Client: The site on this gammaproteobacterial arsenate reductase features a phenylalanine set among acidic and aliphatic residues.
The target is: MINSLKLYHNPDSSKSRAALALLEENDIEFETIYYLDHPPNKEEIRALAVKLGLNLKQLLRRNEATFEQFDLDDEELSEEIVLDIVSEHPILIERPILVRGDKAVIGRPPEAVLQFAQETTP
My starting nanobody is: DVQLVESGGGSVQAGGSLRLSCAASGKIKIGGAMGWFRQAPGKEREGVAAGYLGISRTYYADSVKGRFTVSLDNAENTVYLQMNSLKPEDTALYYCAAREKFRWGPFLASEVDYWGQGTQVTVSS

Predicted complex (target, then binder):
Amino acid sequence: MINSLKLYHNPDSSKSRAALALLEENDIEFETIYYLDHPPNKEEIRALAVKLGLNLKQLLRRNEATFEQFDLDDEELSEEIVLDIVSEHPILIERPILVRGDKAVIGRPPEAVLQFAQETTP
Amino acid sequence: DVQLVESGGGSVQAGGSLRLSCAASGKIKIGGAMGWFRQAPGKEREGVAAGYLGISRTYYADSVKGRFTVSLDNAENTVYLQMNSLKPEDTALYYCAAREKFRWGPFLASEVDYWGQGTQVTVSS
């Protein structure tokens, strides 16, 4: 028995709480990652974007004050600079995210995490 | 209104070192910058080095790269400039500067929100 599912979770987020509840109600085994307490490093953030099939800026919450404070819409910002900002401000990371191996899904809507969890990994 | 106070200027011989400091009376917000400009006689004020609040990145003019180090102490609202391997062409009035809005790239004088009074650095040959 191996736990291969990891949920990037923010308990202050209603969608993140809903995703966690769906997984628990369906007896899915998973690890919870409280990423605001234990922030992913730059390599992990880049890997999240790749697993989701997104570019780095698509991973970000545009309605955060920090997004505006660092002008993250600026097209001249290199990926390296964006990674530095996000790694120091993990509140910018969209949530929830359920990860299994090389693939991931954003739980928006939360039901997407359950569908992902119940699928067979290639 | 933020007030910037520089210290640490002086005279040294070429090859010497100096450390400048600049304390801010108020807090510069996340995304802002603190840094250093200099103006030599007969020349325009130019950006030297900058640190950015909320990220671990710094910016340096090409003429000082490898010789100068800027650092920020967020707890003390203070920016430092460690100047090593000083050359006569580093002789200038050095100004502390702060900017509240984020912009990556050269720290431009037109973007500065607050200036210090300046501290003289003189490097003799």
């Amino acid at each position: 028995m191996i736990n291969s599912l990891k949920l990037y979770h923010n308990p202050d987020s209603s969608k993140s709480r809903a995703a966690l509840a769906l997984l628990e109600e369906n007896d899915i085994e998973f690890e919870t990652i409280y990423y605001l307490d234990h922030p992913p490093n730059k390599e992990e953030i880049r890997a999240l974007a790749v697993k989701l099939g997104l570019n780095l800026k698509q991973l970000l919450r545009r309605n955060e004050a920090t997004f505006e404070q660092f002008d993250l819409d600026d097209e001249e910002l290199s990926e390296e600079i964006v990674l530095d900002i996000v790694s120091e401000h993990p509140i910018l990371i969209e949530r929830p995210i359920l990860v299994r191996g090389d693939k991931a899904v954003i739980g928006r809507p939360p039901e997407a995490v359950l569908q992902f969890a119940q699928e067979t990994t290639p | 209104d933020v007030q910037l106070v520089e210290s640490g200027g002086g005279s040294v011989q070429a090859g010497g070192s100096l450390r400048l400091s600049c304390a801010a009376s108020g807090k510069i917000k996340i995304g802002g910058a603190m840094g250093w400009f200099r103006q030599a006689p007969g020349k325009e004020r130019e950006g030297v080095a900058a640190g950015y609040l909320g990220i671990s990145r710094t910016y340096y003019a090409d003429s000082v790269k490898g010789r100068f180090t800027v650092s920020l102490d967020n707890a003390e609202n203070t920016v430092y400039l460690q100047m090593n391997s000083l050359k006569p062409e580093d002789t200038a009035l050095y100004y502390c500067a702060a900017r509240e809005k984020f912009r990556w790239g050269p720290f431009l004088a037109s973007e500065v929100d607050y200036w210090g009074q300046g501290t003289q650095v003189t490097v003799s040959s």

Consultant: That is target Phe70, numbering sequentially along each chain rather than by an antibody scheme. Binder Ile30 in CDR1, Ile55 in CDR2 and Phe102 in CDR3 all rest against it. These structures and binding effects are model predictions, so experiments might show something different.

Client: Is the binder with isoleucine 55 to leucine and tryptophan 104 to tyrosine an upgrade or a downgrade?

Consultant: A predicted upgrade, so it becomes the parent, the design that further edits build on. Leu55 keeps target Ile85 and trades Phe70 for Asp84, while Tyr104 in CDR3 meets target Ile81 as tryptophan does. Leucine's branching may fit the helix better, but the edits come together, so neither can take credit yet.

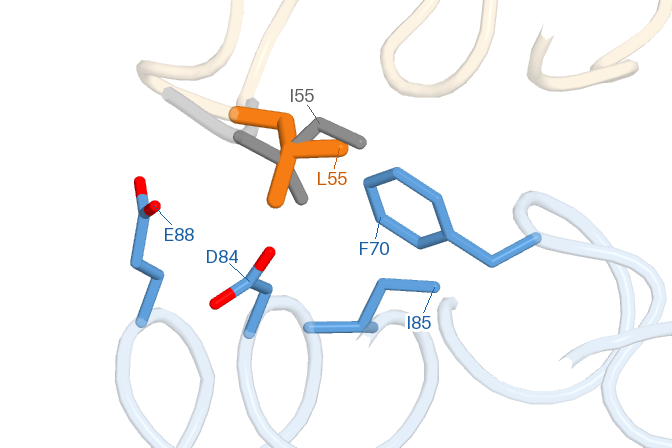
Isoleucine 55 to leucine, with the old side chain gray, the new one orange, and target Phe70, Asp84, Ile85 and Glu88 blue. These views use one predicted model apiece and draw its polar contacts as dashes; the text goes by what most predictions agree on, which may be fewer bonds.

Client: Does glycine 54 to phenylalanine, in CDR2, compromise recognition of the target?

Consultant: No, predicted recognition is about the same, and the parent stays. Either residue hydrogen-bonds to target His89 through its backbone, and the ring adds no steady contact.

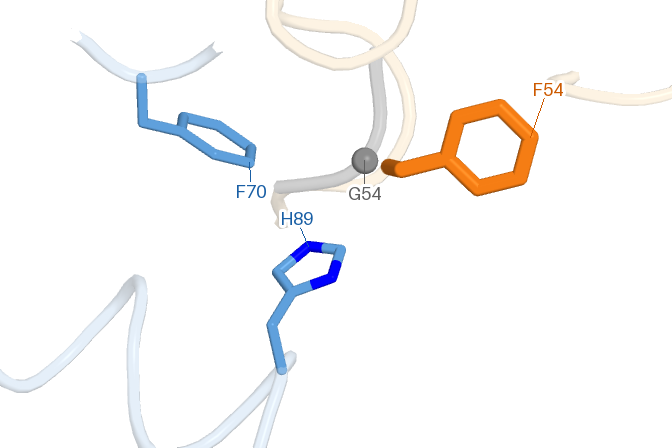
Glycine 54 to phenylalanine, beside target Phe70 and His89.

Client: Imagine the parent with only arginine 57 to glutamine, also in CDR2. How does its affinity compare?

Consultant: Lower predicted affinity, so arginine stays. Arg57 forms salt bridges with target Glu80 and Asp84 and lies against Ile81, whereas glutamine only grazes Ile81 and Asp84. A shorter, neutral side chain probably serves this acidic helix less well.

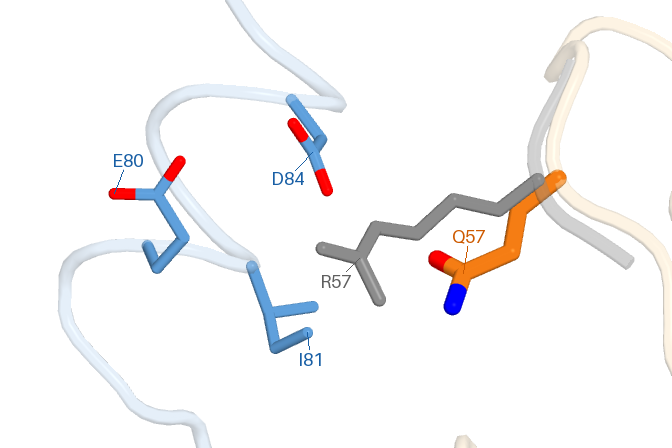
Arginine 57 to glutamine, facing target Glu80, Ile81 and Asp84.

Client: Is the design with tyrosine 104 to tryptophan going to bind worse?

Consultant: No, about equally in the model, and the parent keeps tyrosine. Both rings cover target Ile81, and binder Leu55 picks up target Glu88 without evident benefit. Because this reverses one of the earlier paired edits, it suggests Leu55 supplies that gain.

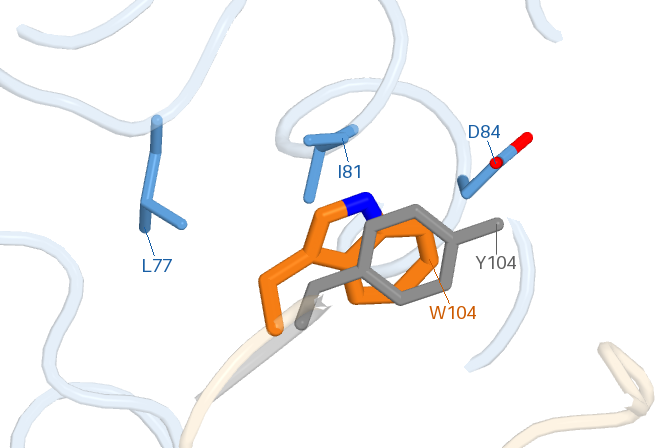
Tyrosine 104 to tryptophan, near target Leu77, Ile81 and Asp84.

Client: Is lysine 29 to arginine, in CDR1, an upgrade or a downgrade?

Consultant: A computed upgrade, and the new parent. Lysine has no lasting partner, but arginine forms a salt bridge with target Glu68, and binder Ile30 gains contact with target Gln69. The charge is unchanged, so arginine's reach and broad hydrogen-bonding tip probably make the difference.

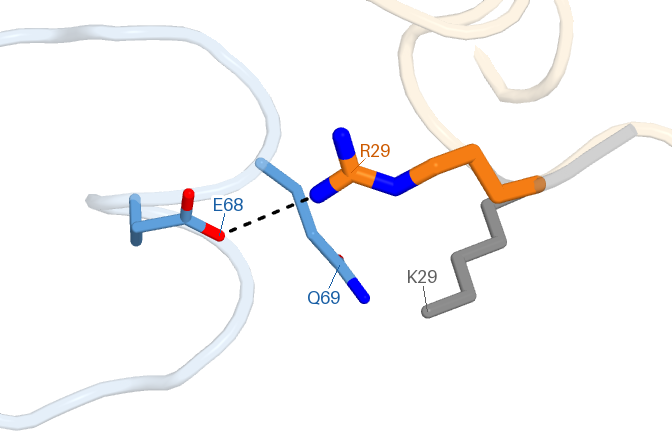
Lysine 29 to arginine, with target Glu68 and Gln69.

Client: Does isoleucine 30 to tryptophan compromise recognition?

Consultant: No, modelled recognition is essentially unaffected, and the parent stands. Trp30 keeps target Gln69 and Phe70 and adds a backbone-to-backbone hydrogen bond with Gln69. Binder Arg29 gains bonds to target Asp74 and the Phe70 backbone. However, binder Leu55 swaps target Asp84 for Glu88, and binder Arg57 loses target Ile81, so gains and losses may cancel.

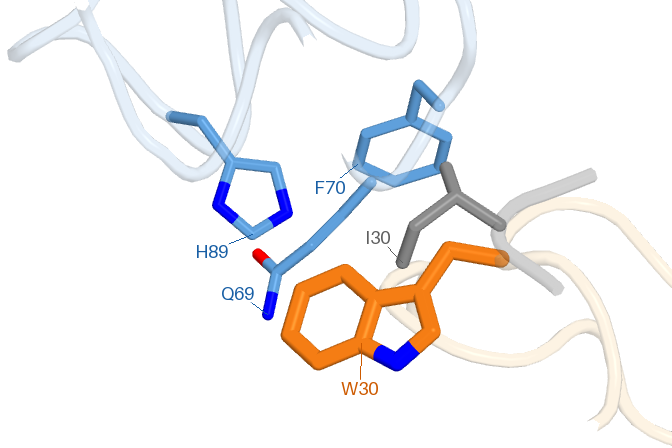
Isoleucine 30 to tryptophan, with the old binder overlaid on the new pose, near target Gln69, Phe70 and His89.

Client: Imagine serine 56 to asparagine together with tyrosine 104 to asparagine. How does affinity compare?

Consultant: It is expected to be lower, so neither is kept. In CDR2, Asn56 retains the backbone hydrogen bond to target Glu88 but loses serine's side-chain bond. Asn104 still touches target Leu77 and Ile81, though a small amide probably suits them less than a ring. Either edit could be responsible.

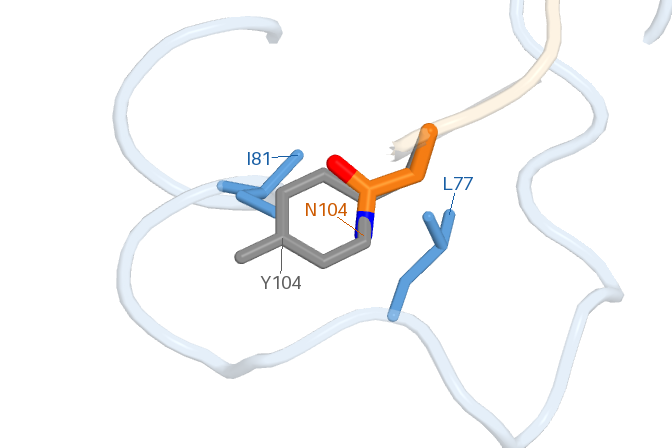
Tyrosine 104 to asparagine, beside target Leu77 and Ile81.

Client: On the current parent, is glycine 54 to phenylalanine going to bind worse?

Consultant: Yes, it is predicted to, so glycine stays. The backbone bond to target His89 survives, but binder Ile30 loses target Gln69. That contact appears alongside binder Arg29, which may explain why the same edit is neutral in the earlier parent.

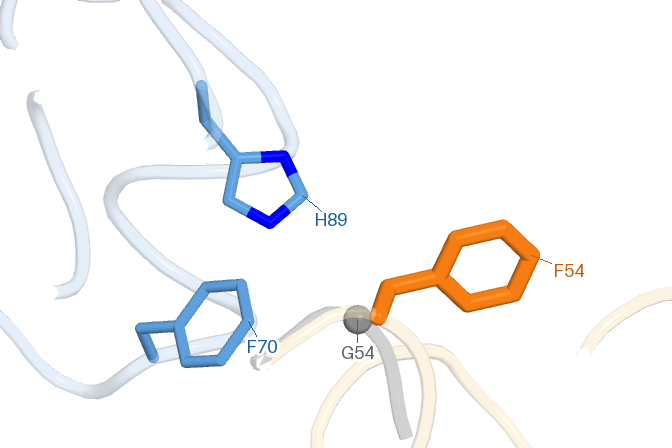
Glycine 54 to phenylalanine, with target Phe70 and His89.

Client: Is leucine 55 to isoleucine with tyrosine 104 to arginine an upgrade or a downgrade?

Consultant: A large predicted downgrade, and both are dropped. In the parent, Leu55 nestles against target Phe70, Asp84 and Ile85, and Tyr104 against target Leu77 and Ile81. The edited binder cannot be placed reliably, so there are no new contacts to explain the fall.

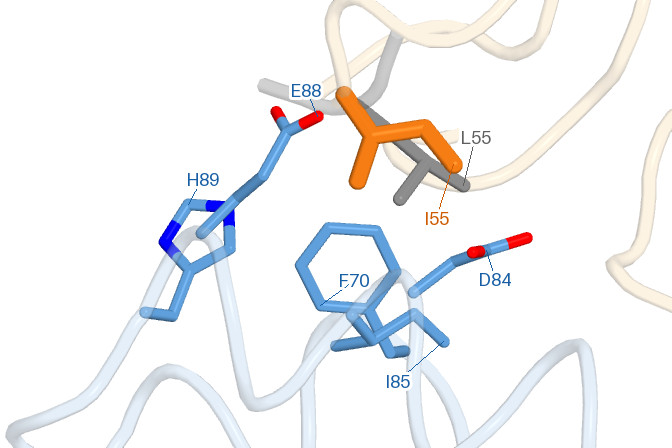
Leucine 55 to isoleucine, among target Phe70, Asp84, Ile85, Glu88 and His89.

Client: Does glycine 54 to asparagine with tyrosine 104 to aspartate compromise recognition?

Consultant: Yes, predicted recognition suffers, and the parent stays. Asn54 preserves the backbone bond to target His89. Asp104 keeps target Ile81 but loses Leu77, while binder Phe102 gains Ile81. A carboxylate plausibly sits poorly on a hydrophobic patch in acidic surroundings, though its effect is not isolated.

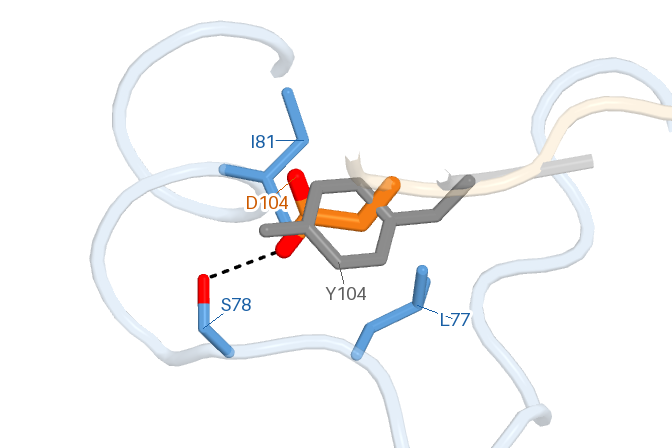
Tyrosine 104 to aspartate, near target Leu77, Ser78 and Ile81.

Client: Picture leucine 55 to alanine plus tyrosine 104 to asparagine. Where does affinity land?

Consultant: Far below the parent's, by prediction, so neither carries forward. No dependable bound arrangement emerges. My inference is that shrinking both side chains removes too much packing against target Phe70, Ile85, Leu77 and Ile81.

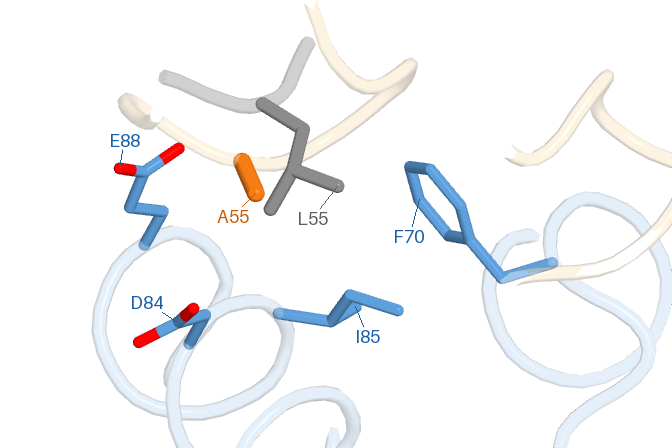
Leucine 55 to alanine, with target Phe70, Asp84, Ile85 and Glu88.

Client: Is the design with leucine 55 to valine and arginine 57 to methionine going to bind worse?

Consultant: Yes, far worse in the model, and it is set aside. Val55 keeps target Phe70 and Ile85 but loses Asp84. Met57 lies along target Ile81, Asp84 and Ile85 but cannot make arginine's salt bridge to Asp84. The lost charge fits the glutamine result, although valine's shorter reach may also matter.

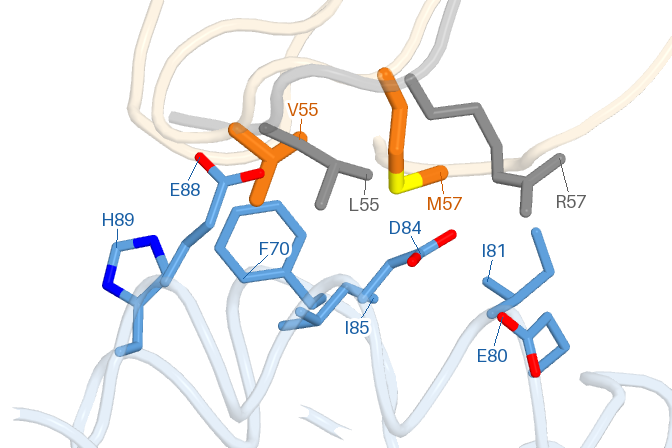
Leucine 55 to valine and arginine 57 to methionine, with target residues including Phe70, Ile81, Asp84 and Ile85.

Client: Upgrade or downgrade for arginine 29 to tyrosine with serine 56 to tyrosine?

Consultant: A large computed downgrade, leaving the parent in place. Tyr29 gives up the salt bridge to target Glu68 and finds no steady partner, and binder Ile30 loses target Gln69. Tyr56 keeps its backbone bond to target Glu88 but replaces the side-chain bond with packing. Both lost polar links probably contribute.

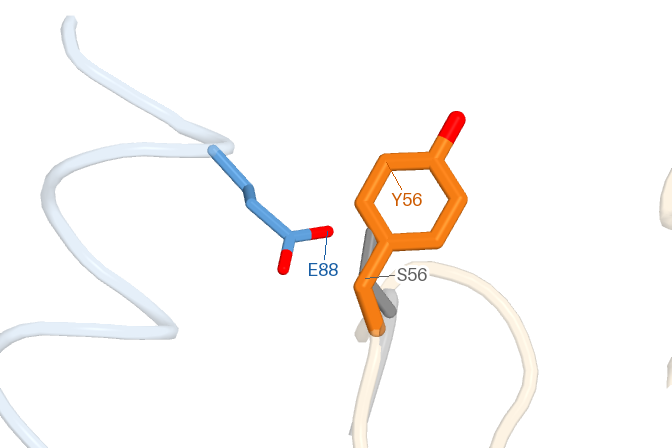
Serine 56 to tyrosine, beside target Glu88.

Client: Does isoleucine 30 to proline with leucine 55 to tryptophan compromise recognition?

Consultant: No, predicted recognition improves, and this becomes the parent. Trp55 keeps target Phe70, Asp84 and Ile85, extends to Ile81 and Glu88, and hydrogen-bonds to Asp84. Pro30 holds target Gln69 but lets go of Phe70, and binder Arg57 loses target Ile81. The indole, with its broad face and hydrogen-bond donor, looks well suited to this mixed surface, but its share cannot be separated from proline's.

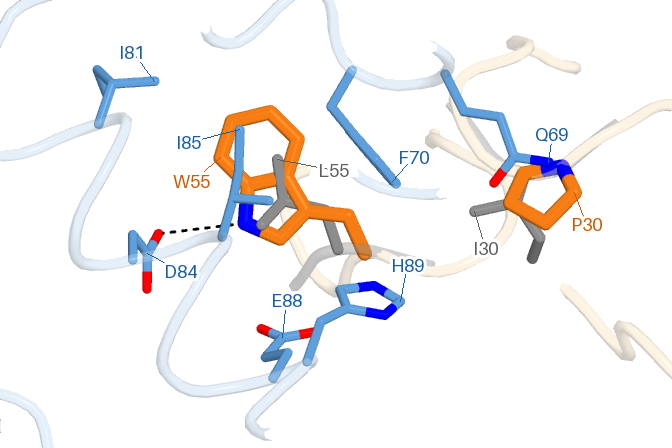
Leucine 55 to tryptophan and isoleucine 30 to proline, with target residues including Gln69, Phe70, Ile81, Asp84, Ile85 and Glu88.

Client: Imagine adding glycine 31 to serine, in CDR1, and glycine 54 to glutamate. How does affinity compare?

Consultant: Lower predicted affinity, so both glycines stay. Gly31 only brushes target Gln69 and Phe70, while serine presses against both and hydrogen-bonds to the Gln69 backbone. Yet binder Pro30 loses target Gln69, and Glu54 merely keeps the backbone bond to target His89. The lost contact, reduced backbone freedom or added negative charge near an acidic site could outweigh the gains.

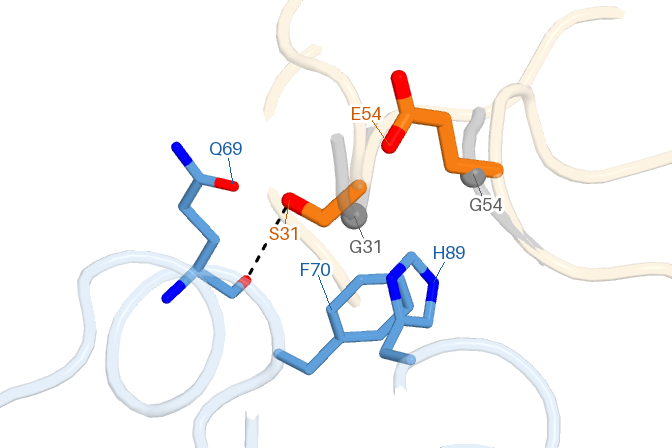
Glycine 54 to glutamate and glycine 31 to serine, near target Gln69, Phe70 and His89.

Client: Which design is best overall?

Consultant: The one carrying lysine 29 to arginine, isoleucine 30 to proline, isoleucine 55 to tryptophan and tryptophan 104 to tyrosine. It is predicted to bind far better than the start, with a confidently modelled interface.
Its sequence is: DVQLVESGGGSVQAGGSLRLSCAASGKIRPGGAMGWFRQAPGKEREGVAAGYLGWSRTYYADSVKGRFTVSLDNAENTVYLQMNSLKPEDTALYYCAAREKFRYGPFLASEVDYWGQGTQVTVSS

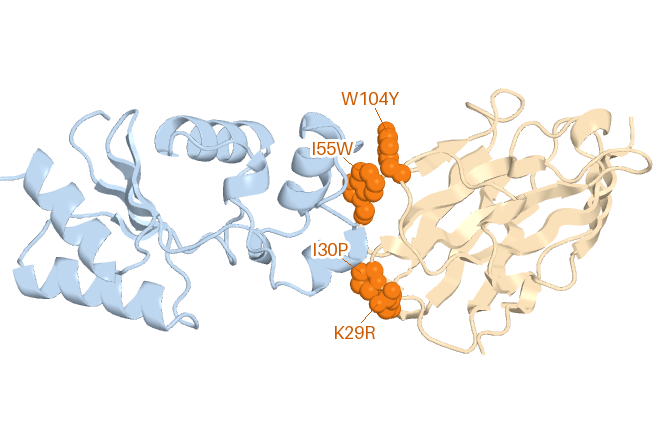
The final complex, with the target pale blue, the binder pale orange and side chains that differ from the start as orange spheres.

Client: So what does this target want from a binder?

Consultant: The predictions favor a hydrophobic center flanked by positive charges. At binder position 55, they prefer leucine or, paired with Pro30, tryptophan, spanning target Phe70, Asp84 and Ile85. They favor arginines at 29 and 57 to meet target Glu68 and Asp84, serine at 56 to hydrogen-bond with target Glu88, and glycine at 54, whose backbone serves target His89. Tyrosine or tryptophan at 104 covers target Ile81, while binder Phe102, never varied, rests on target Phe70 and Leu77.

They argue against neutralizing either arginine, replacing binder Gly54 or Ser56, shrinking position 55, or putting small polar or charged residues at 104, though most of those warnings rest on paired edits.